Mutating a minibinder against Cse2/CasB

The target was the bacterial type I-E CRISPR-associated protein Cse2/CasB.

Target sequence: MSNTHSPAEICKLWWGTCIAAETGGARQARAELRRAASVTDALGVSATHELNRRLVSAGFDLRKRWDGPDRLALIAVSLSHLTEDLGPSAAQRFGAGDPKALSGLRFNVLIRAKEPRQLMRPLARALRVTKGAANVRRLAADLYWWNDKTRTNWCFDYHGSTDAKPTPEETNA

Starting binder sequence: MSYYTRRAIEIIGDFEAGDMDAFVDNFFALIEDAGLTDDQQDELLDILEDSIDAGEVDLEALEDLFRRAQ

All structures and outcomes here were predicted by computation rather than measured.

In the M20Y/L48I mutant, the binder's predicted hold on the target was essentially unchanged. Tyr20 lay against target Asn108 and Arg112 as methionine had, and Ile48 only grazed target Leu105. The starting design remained the parent sequence, on which the next mutant was built.

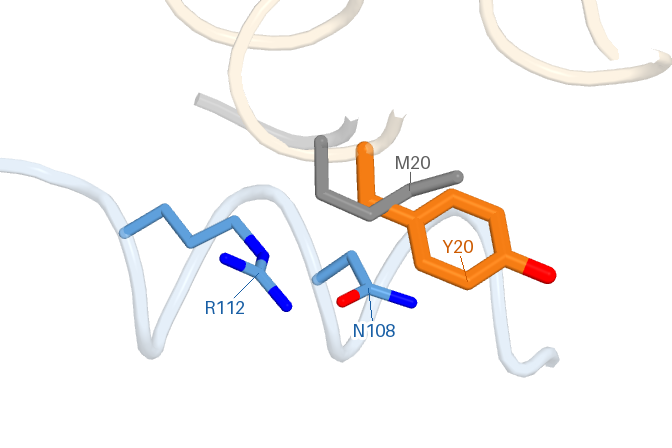
M20Y beside target Asn108 and Arg112, with the old side chain gray, the new one orange and target residues blue. Each close-up shows one of several predicted models, with close polar atoms joined by dashes; the discussion ignores those that don't recur across predictions.

As a result of F15Q/Q41R/E49K, much predicted affinity was lost, and the binder could not be placed reliably. Binder Phe15 had covered target Leu105, Gln41 had met target Arg121, and Glu49 had formed a salt bridge with target Arg106. Positive charges facing arginines probably hurt, though the lost ring may also have mattered.

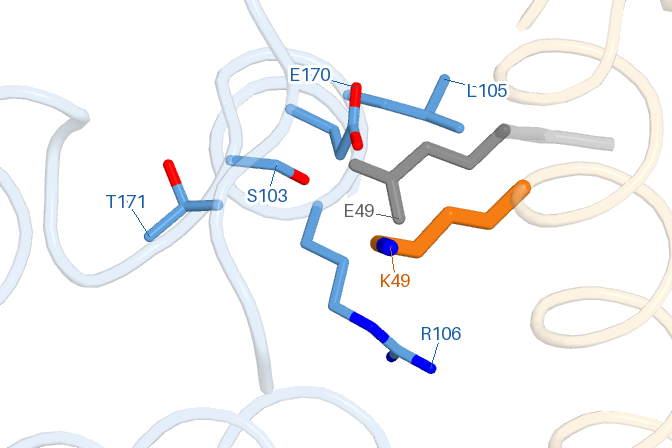
E49K with target Ser103, Leu105 and Arg106.

The binder carrying L36A/L48E fell far short of the parent sequence in modelled binding and had no dependable pose. Binder Leu36 had only brushed target Arg121, and Leu48 had lacked a steady contact, so lost contacts do not explain the result.

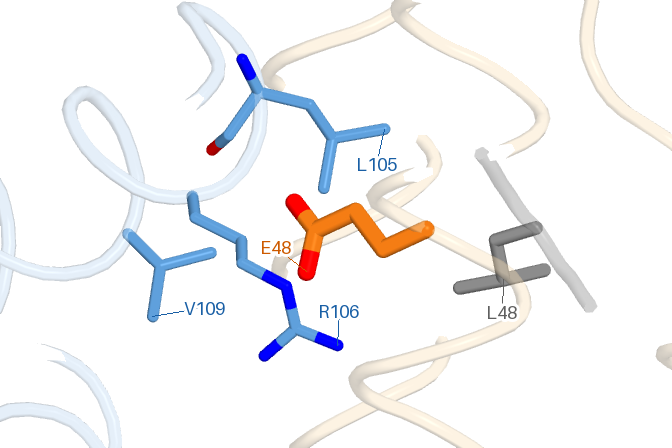
L48E overlaid on the parent's pose, near target Leu105, Arg106 and Val109.

With D42P/L45V, the binder was predicted to grip far worse, and its placement became uncertain. Binder Asp42 had paired with target Arg106 and Arg125, while Leu45 had rested on target Leu105 and Arg106. Proline removes the charge and valine has less reach, and either could have destabilized the binder's third helix.

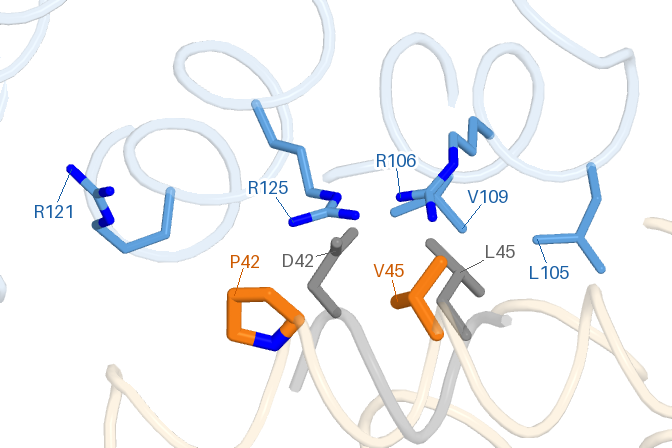
D42P/L45V with target Leu105, Arg106 and Arg125.

When the binder was modified by F27L/L36F/D38R, its computed affinity fell sharply, leaving no trustworthy pose. Binder Phe27 had touched target Val109, and Asp38 had lain against target Arg121. Repulsion between that arginine and the new Arg38 is plausible, but cannot be separated from the other changes.

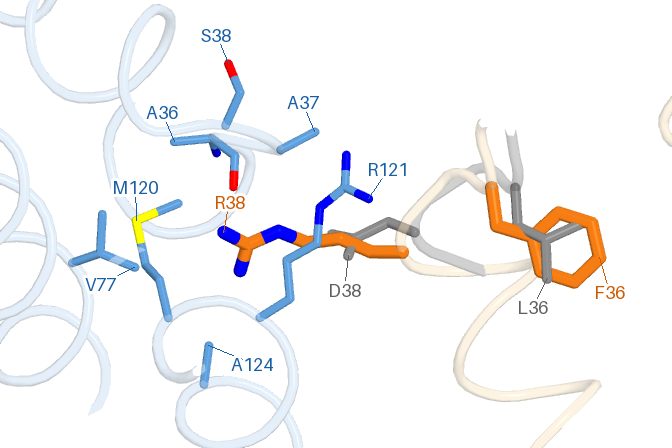
L36F/D38R overlaid on the parent's pose, near target Ala37 and Arg121.

Once F15Y/F23M/L48I was made, binding was expected to be better. Tyr15 kept the contact with target Leu105, Met23 reached target Val109 as well as Leu105, and binder Ile48 and Ile52 now settled against Leu105 too. Fuller burial of this hydrophobic patch probably helped, though no single mutation can be credited. This mutant became the parent sequence.

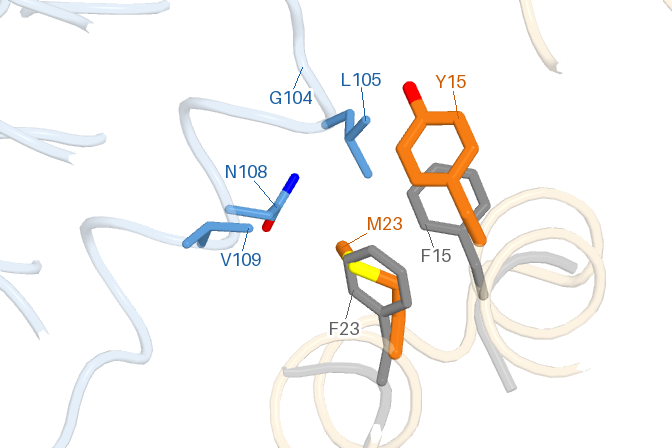
F15Y/F23M with target Gly104, Leu105, Asn108 and Val109.

In the F28L/D38Y mutant, the predicted hold was weaker. Binder Phe28 had spanned target Val109, Ala113, Gln118 and Pro122, whereas the smaller leucine reached only Gln118. Tyr38 exchanged a salt bridge with target Arg121 for hydrogen bonds to the target backbone. Either loss could account for the decline.

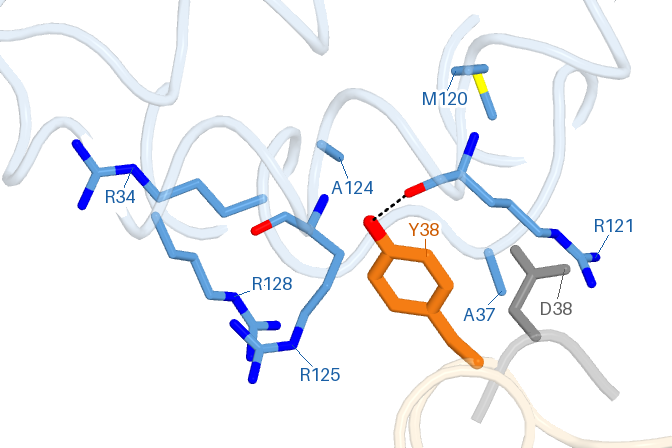
D38Y with target Ala37, Arg121 and Arg125.

As a result of M20Y alone, predicted affinity was gained, and this mutant became the parent sequence. Tyr20 still lay on target Asn108 and Arg112, but binder Tyr15 gained contact with target Gly104 and a hydrogen bond to the Leu105 backbone. Since M20Y/L48I had earlier made little difference, the benefit may have depended on binder Tyr15 or Met23.

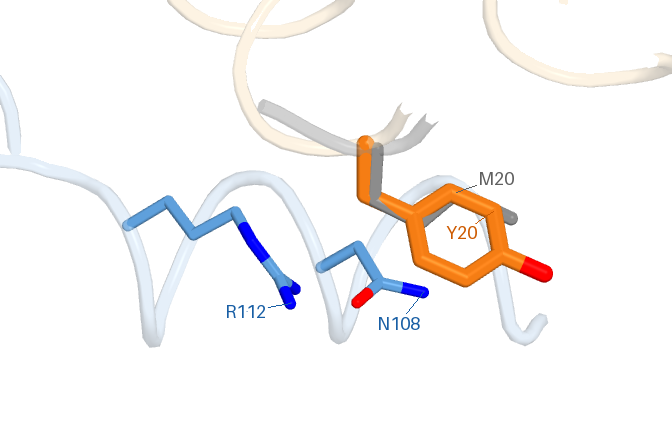
M20Y with target Asn108 and Arg112.

The binder carrying F28Y underperformed the parent sequence in modelled binding. Tyr28 formed a hydrogen bond to the backbone of target Gln118 but gave up Val109, Ala113 and Pro122, as leucine had. This largely nonpolar site seemed to prefer a full ring without a hydroxyl.

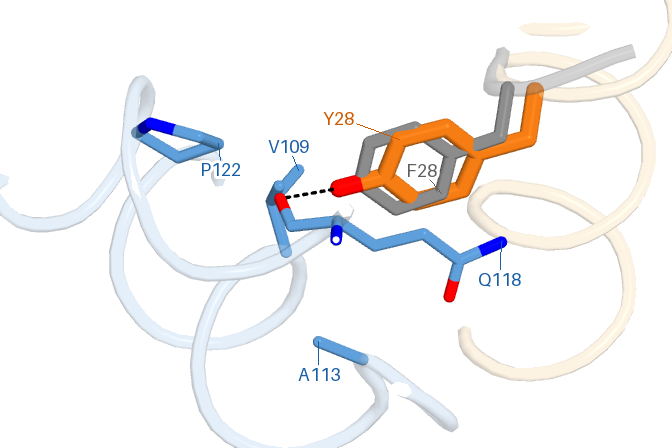
F28Y with target Val109, Ala113, Gln118 and Pro122.

With D38Y/Q41D/L45Y, the predicted grip was far worse. Asp41 gained a salt bridge with target Arg121, and Tyr45 reached target Val109. However, binder Asp39 and Asp42 lost their pairing with Arg121, Asp42 turning to target Arg106 and Arg128, and binder Asp46 lost its bridge to target Arg125. The bulky tyrosines may have disturbed a better arrangement of charges.

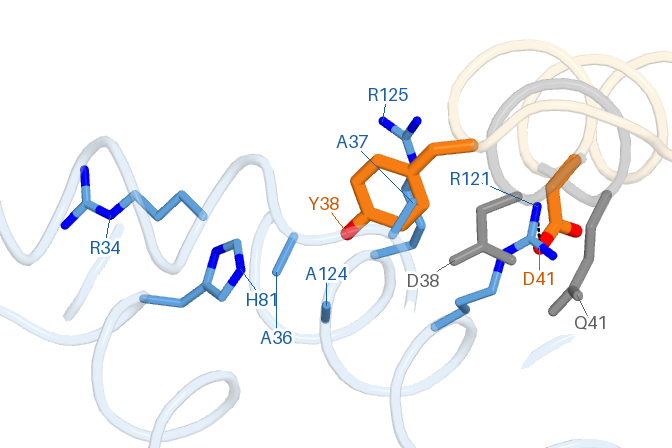
D38Y/Q41D with target Ala37, Arg121 and Arg125.

Through Y20H/F28L/E49K, computed affinity dropped steeply, and no reliable complex emerged. The mutations replaced the binder's rings at target Arg112 and Pro122 and reversed the charge facing target Arg106. Any of these could have contributed.

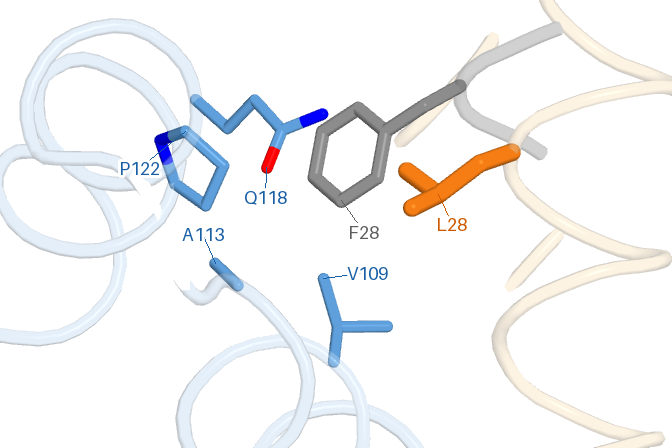
F28L with target Val109, Ala113, Gln118 and Pro122.

Once D21E/I31K was made, binding was expected to be better. Binder Asp21 had formed a salt bridge with target Arg112, which Glu21 scarcely reached, and neither Ile31 nor Lys31 steadily touched the target. The contacts do not explain the gain. This mutant became the parent sequence.

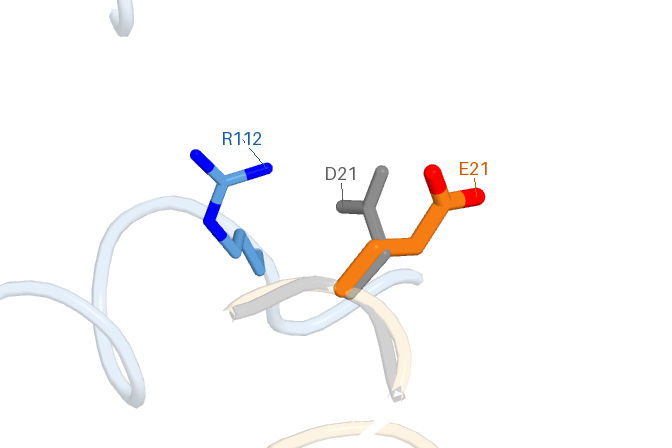
D21E with target Arg112.

In the D38R/D39E mutant, the predicted hold was far weaker. Arg38 made a hydrogen bond to the backbone of target Arg35 but brought its positive charge close to target Arg121. Glu39, though still acidic, lost the salt bridge that aspartate had made with Arg121. Both changes probably reduced the attraction there.

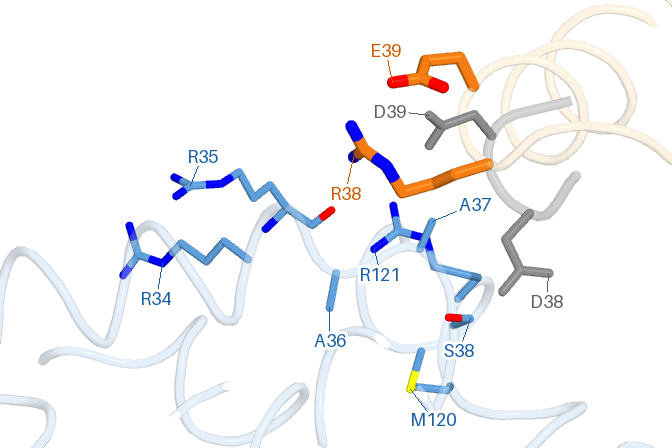
D38R/D39E with target Arg35, Ala37 and Arg121.

As a result of V24M/D39E, much predicted affinity was lost. Met24 kept valine's contacts with target Val109 and Arg112, but binder Met23 and Phe28 came away from Val109, perhaps crowded by the longer side chain. Glu39 hardly met target Arg121, and binder Asp25 lost its salt bridge with target Lys114.

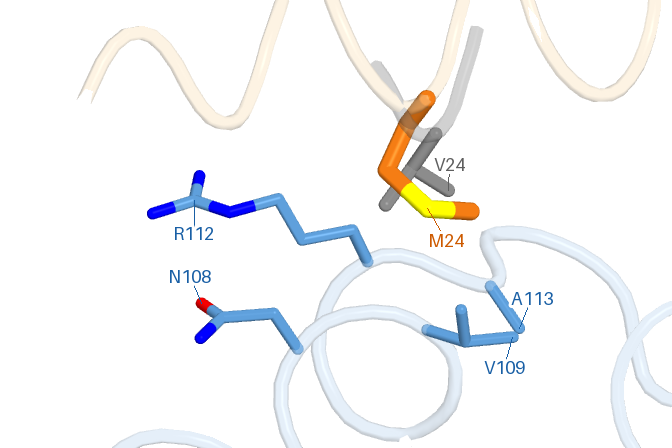
V24M with target Val109 and Arg112.

The binder carrying Y20I/D42T greatly underperformed the parent sequence in modelled binding. Ile20 still touched target Asn108 and Arg112, but without a flat ring to lay against them. Thr42 touched target Arg125 and could not replace the salt bridge to Arg121. Either change may have been costly.

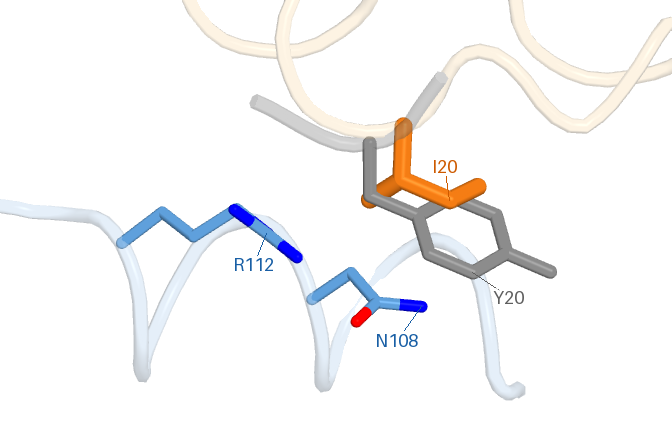
Y20I with target Asn108 and Arg112.

With E49Y, the binder was predicted to grip far worse and could no longer be positioned with confidence. Binder Glu49 had combined a hydrogen bond to target Ser103, contact with Leu105 and a salt bridge to Arg106. This single mutation suggests that the carboxylate mattered, consistent with both mutants containing E49K.

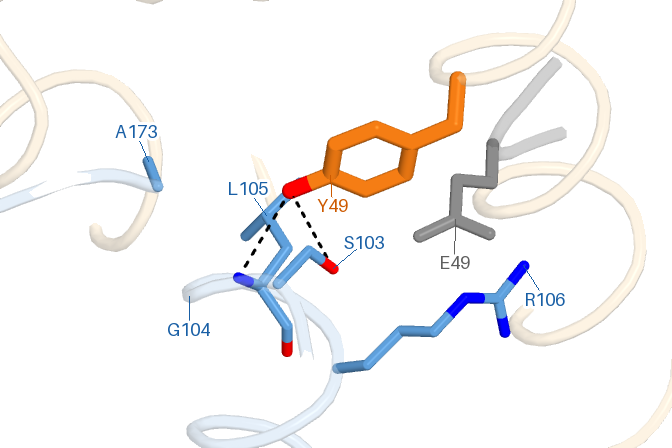
E49Y with target Ser103, Leu105 and Arg106.

When the binder was modified by D42H/I48E, its computed affinity fell sharply. His42 touched target Pro122 instead of pairing with Arg121, and Glu48 abandoned target Leu105. Removing an acid beside an arginine and adding one beside a leucine were both plausibly unfavorable.

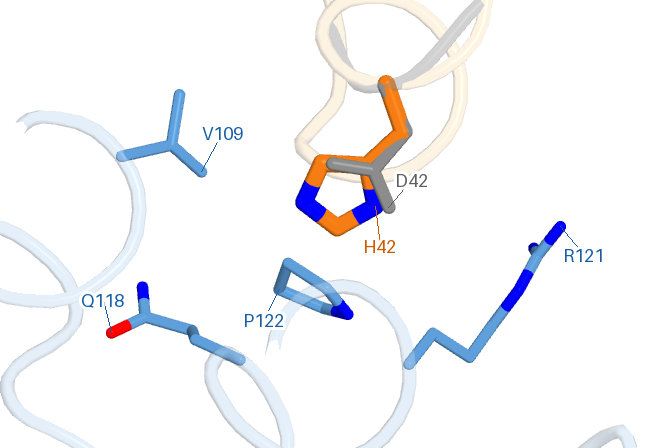
D42H near target Arg121 and Pro122, with the old binder overlaid on the new pose.

Once D38K was made, binding was expected to be far poorer. Lys38 still lay against target Ala37 and Arg121, but now put like charges together, and binder Asp39 lost its salt bridge with Arg121. Repulsion is the likely cause, and it also fits both mutants containing D38R.

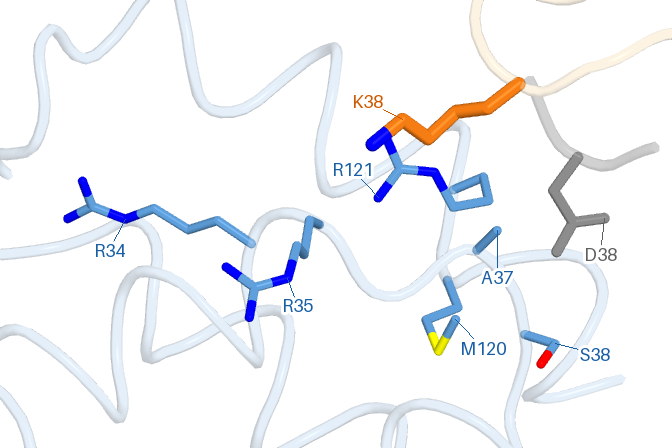
D38K with target Ala37 and Arg121.

The best design was therefore the last parent sequence, carrying F15Y/M20Y/D21E/F23M/I31K/L48I. It was predicted to bind far better than the starting design, with a confidently modelled interface.

Final binder sequence: MSYYTRRAIEIIGDYEAGDYEAMVDNFFALKEDAGLTDDQQDELLDIIEDSIDAGEVDLEALEDLFRRAQ

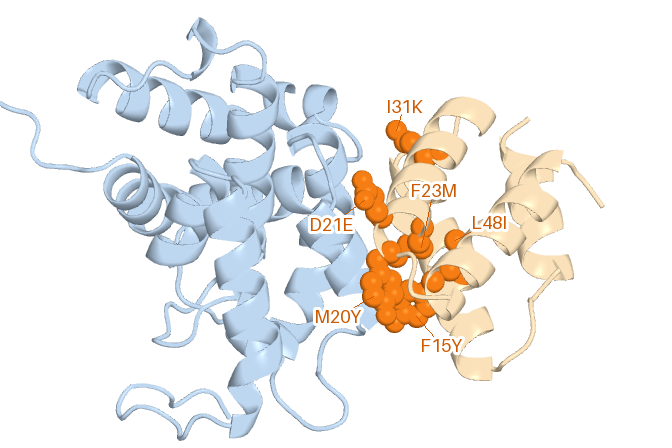
The final complex, with the target pale blue, the binder pale orange and side chains that differ from the start as orange spheres.

Overall, the predictions favored close hydrophobic packing flanked by acids. Binder Tyr15, Met23, Leu45, Ile48 and Ile52 surrounded target Leu105, while binder Met23, Val24 and Phe28 covered target Val109. Single mutations supported phenylalanine over tyrosine at binder position 28 and, with Tyr15 and Met23 present, tyrosine over methionine at position 20. Among the binder's acids, Asp38, Asp39 and Asp42 faced target Arg121, Asp46 and Glu49 paired with target Arg106, and Asp25 paired with target Lys114.

The predictions most directly disfavored a positive charge at binder position 38 and replacement of Glu49. On the less certain evidence of combined mutations, they also favored keeping aspartate at 39 and 42, valine at 24 and leucine at 45, and avoiding an acid at 48.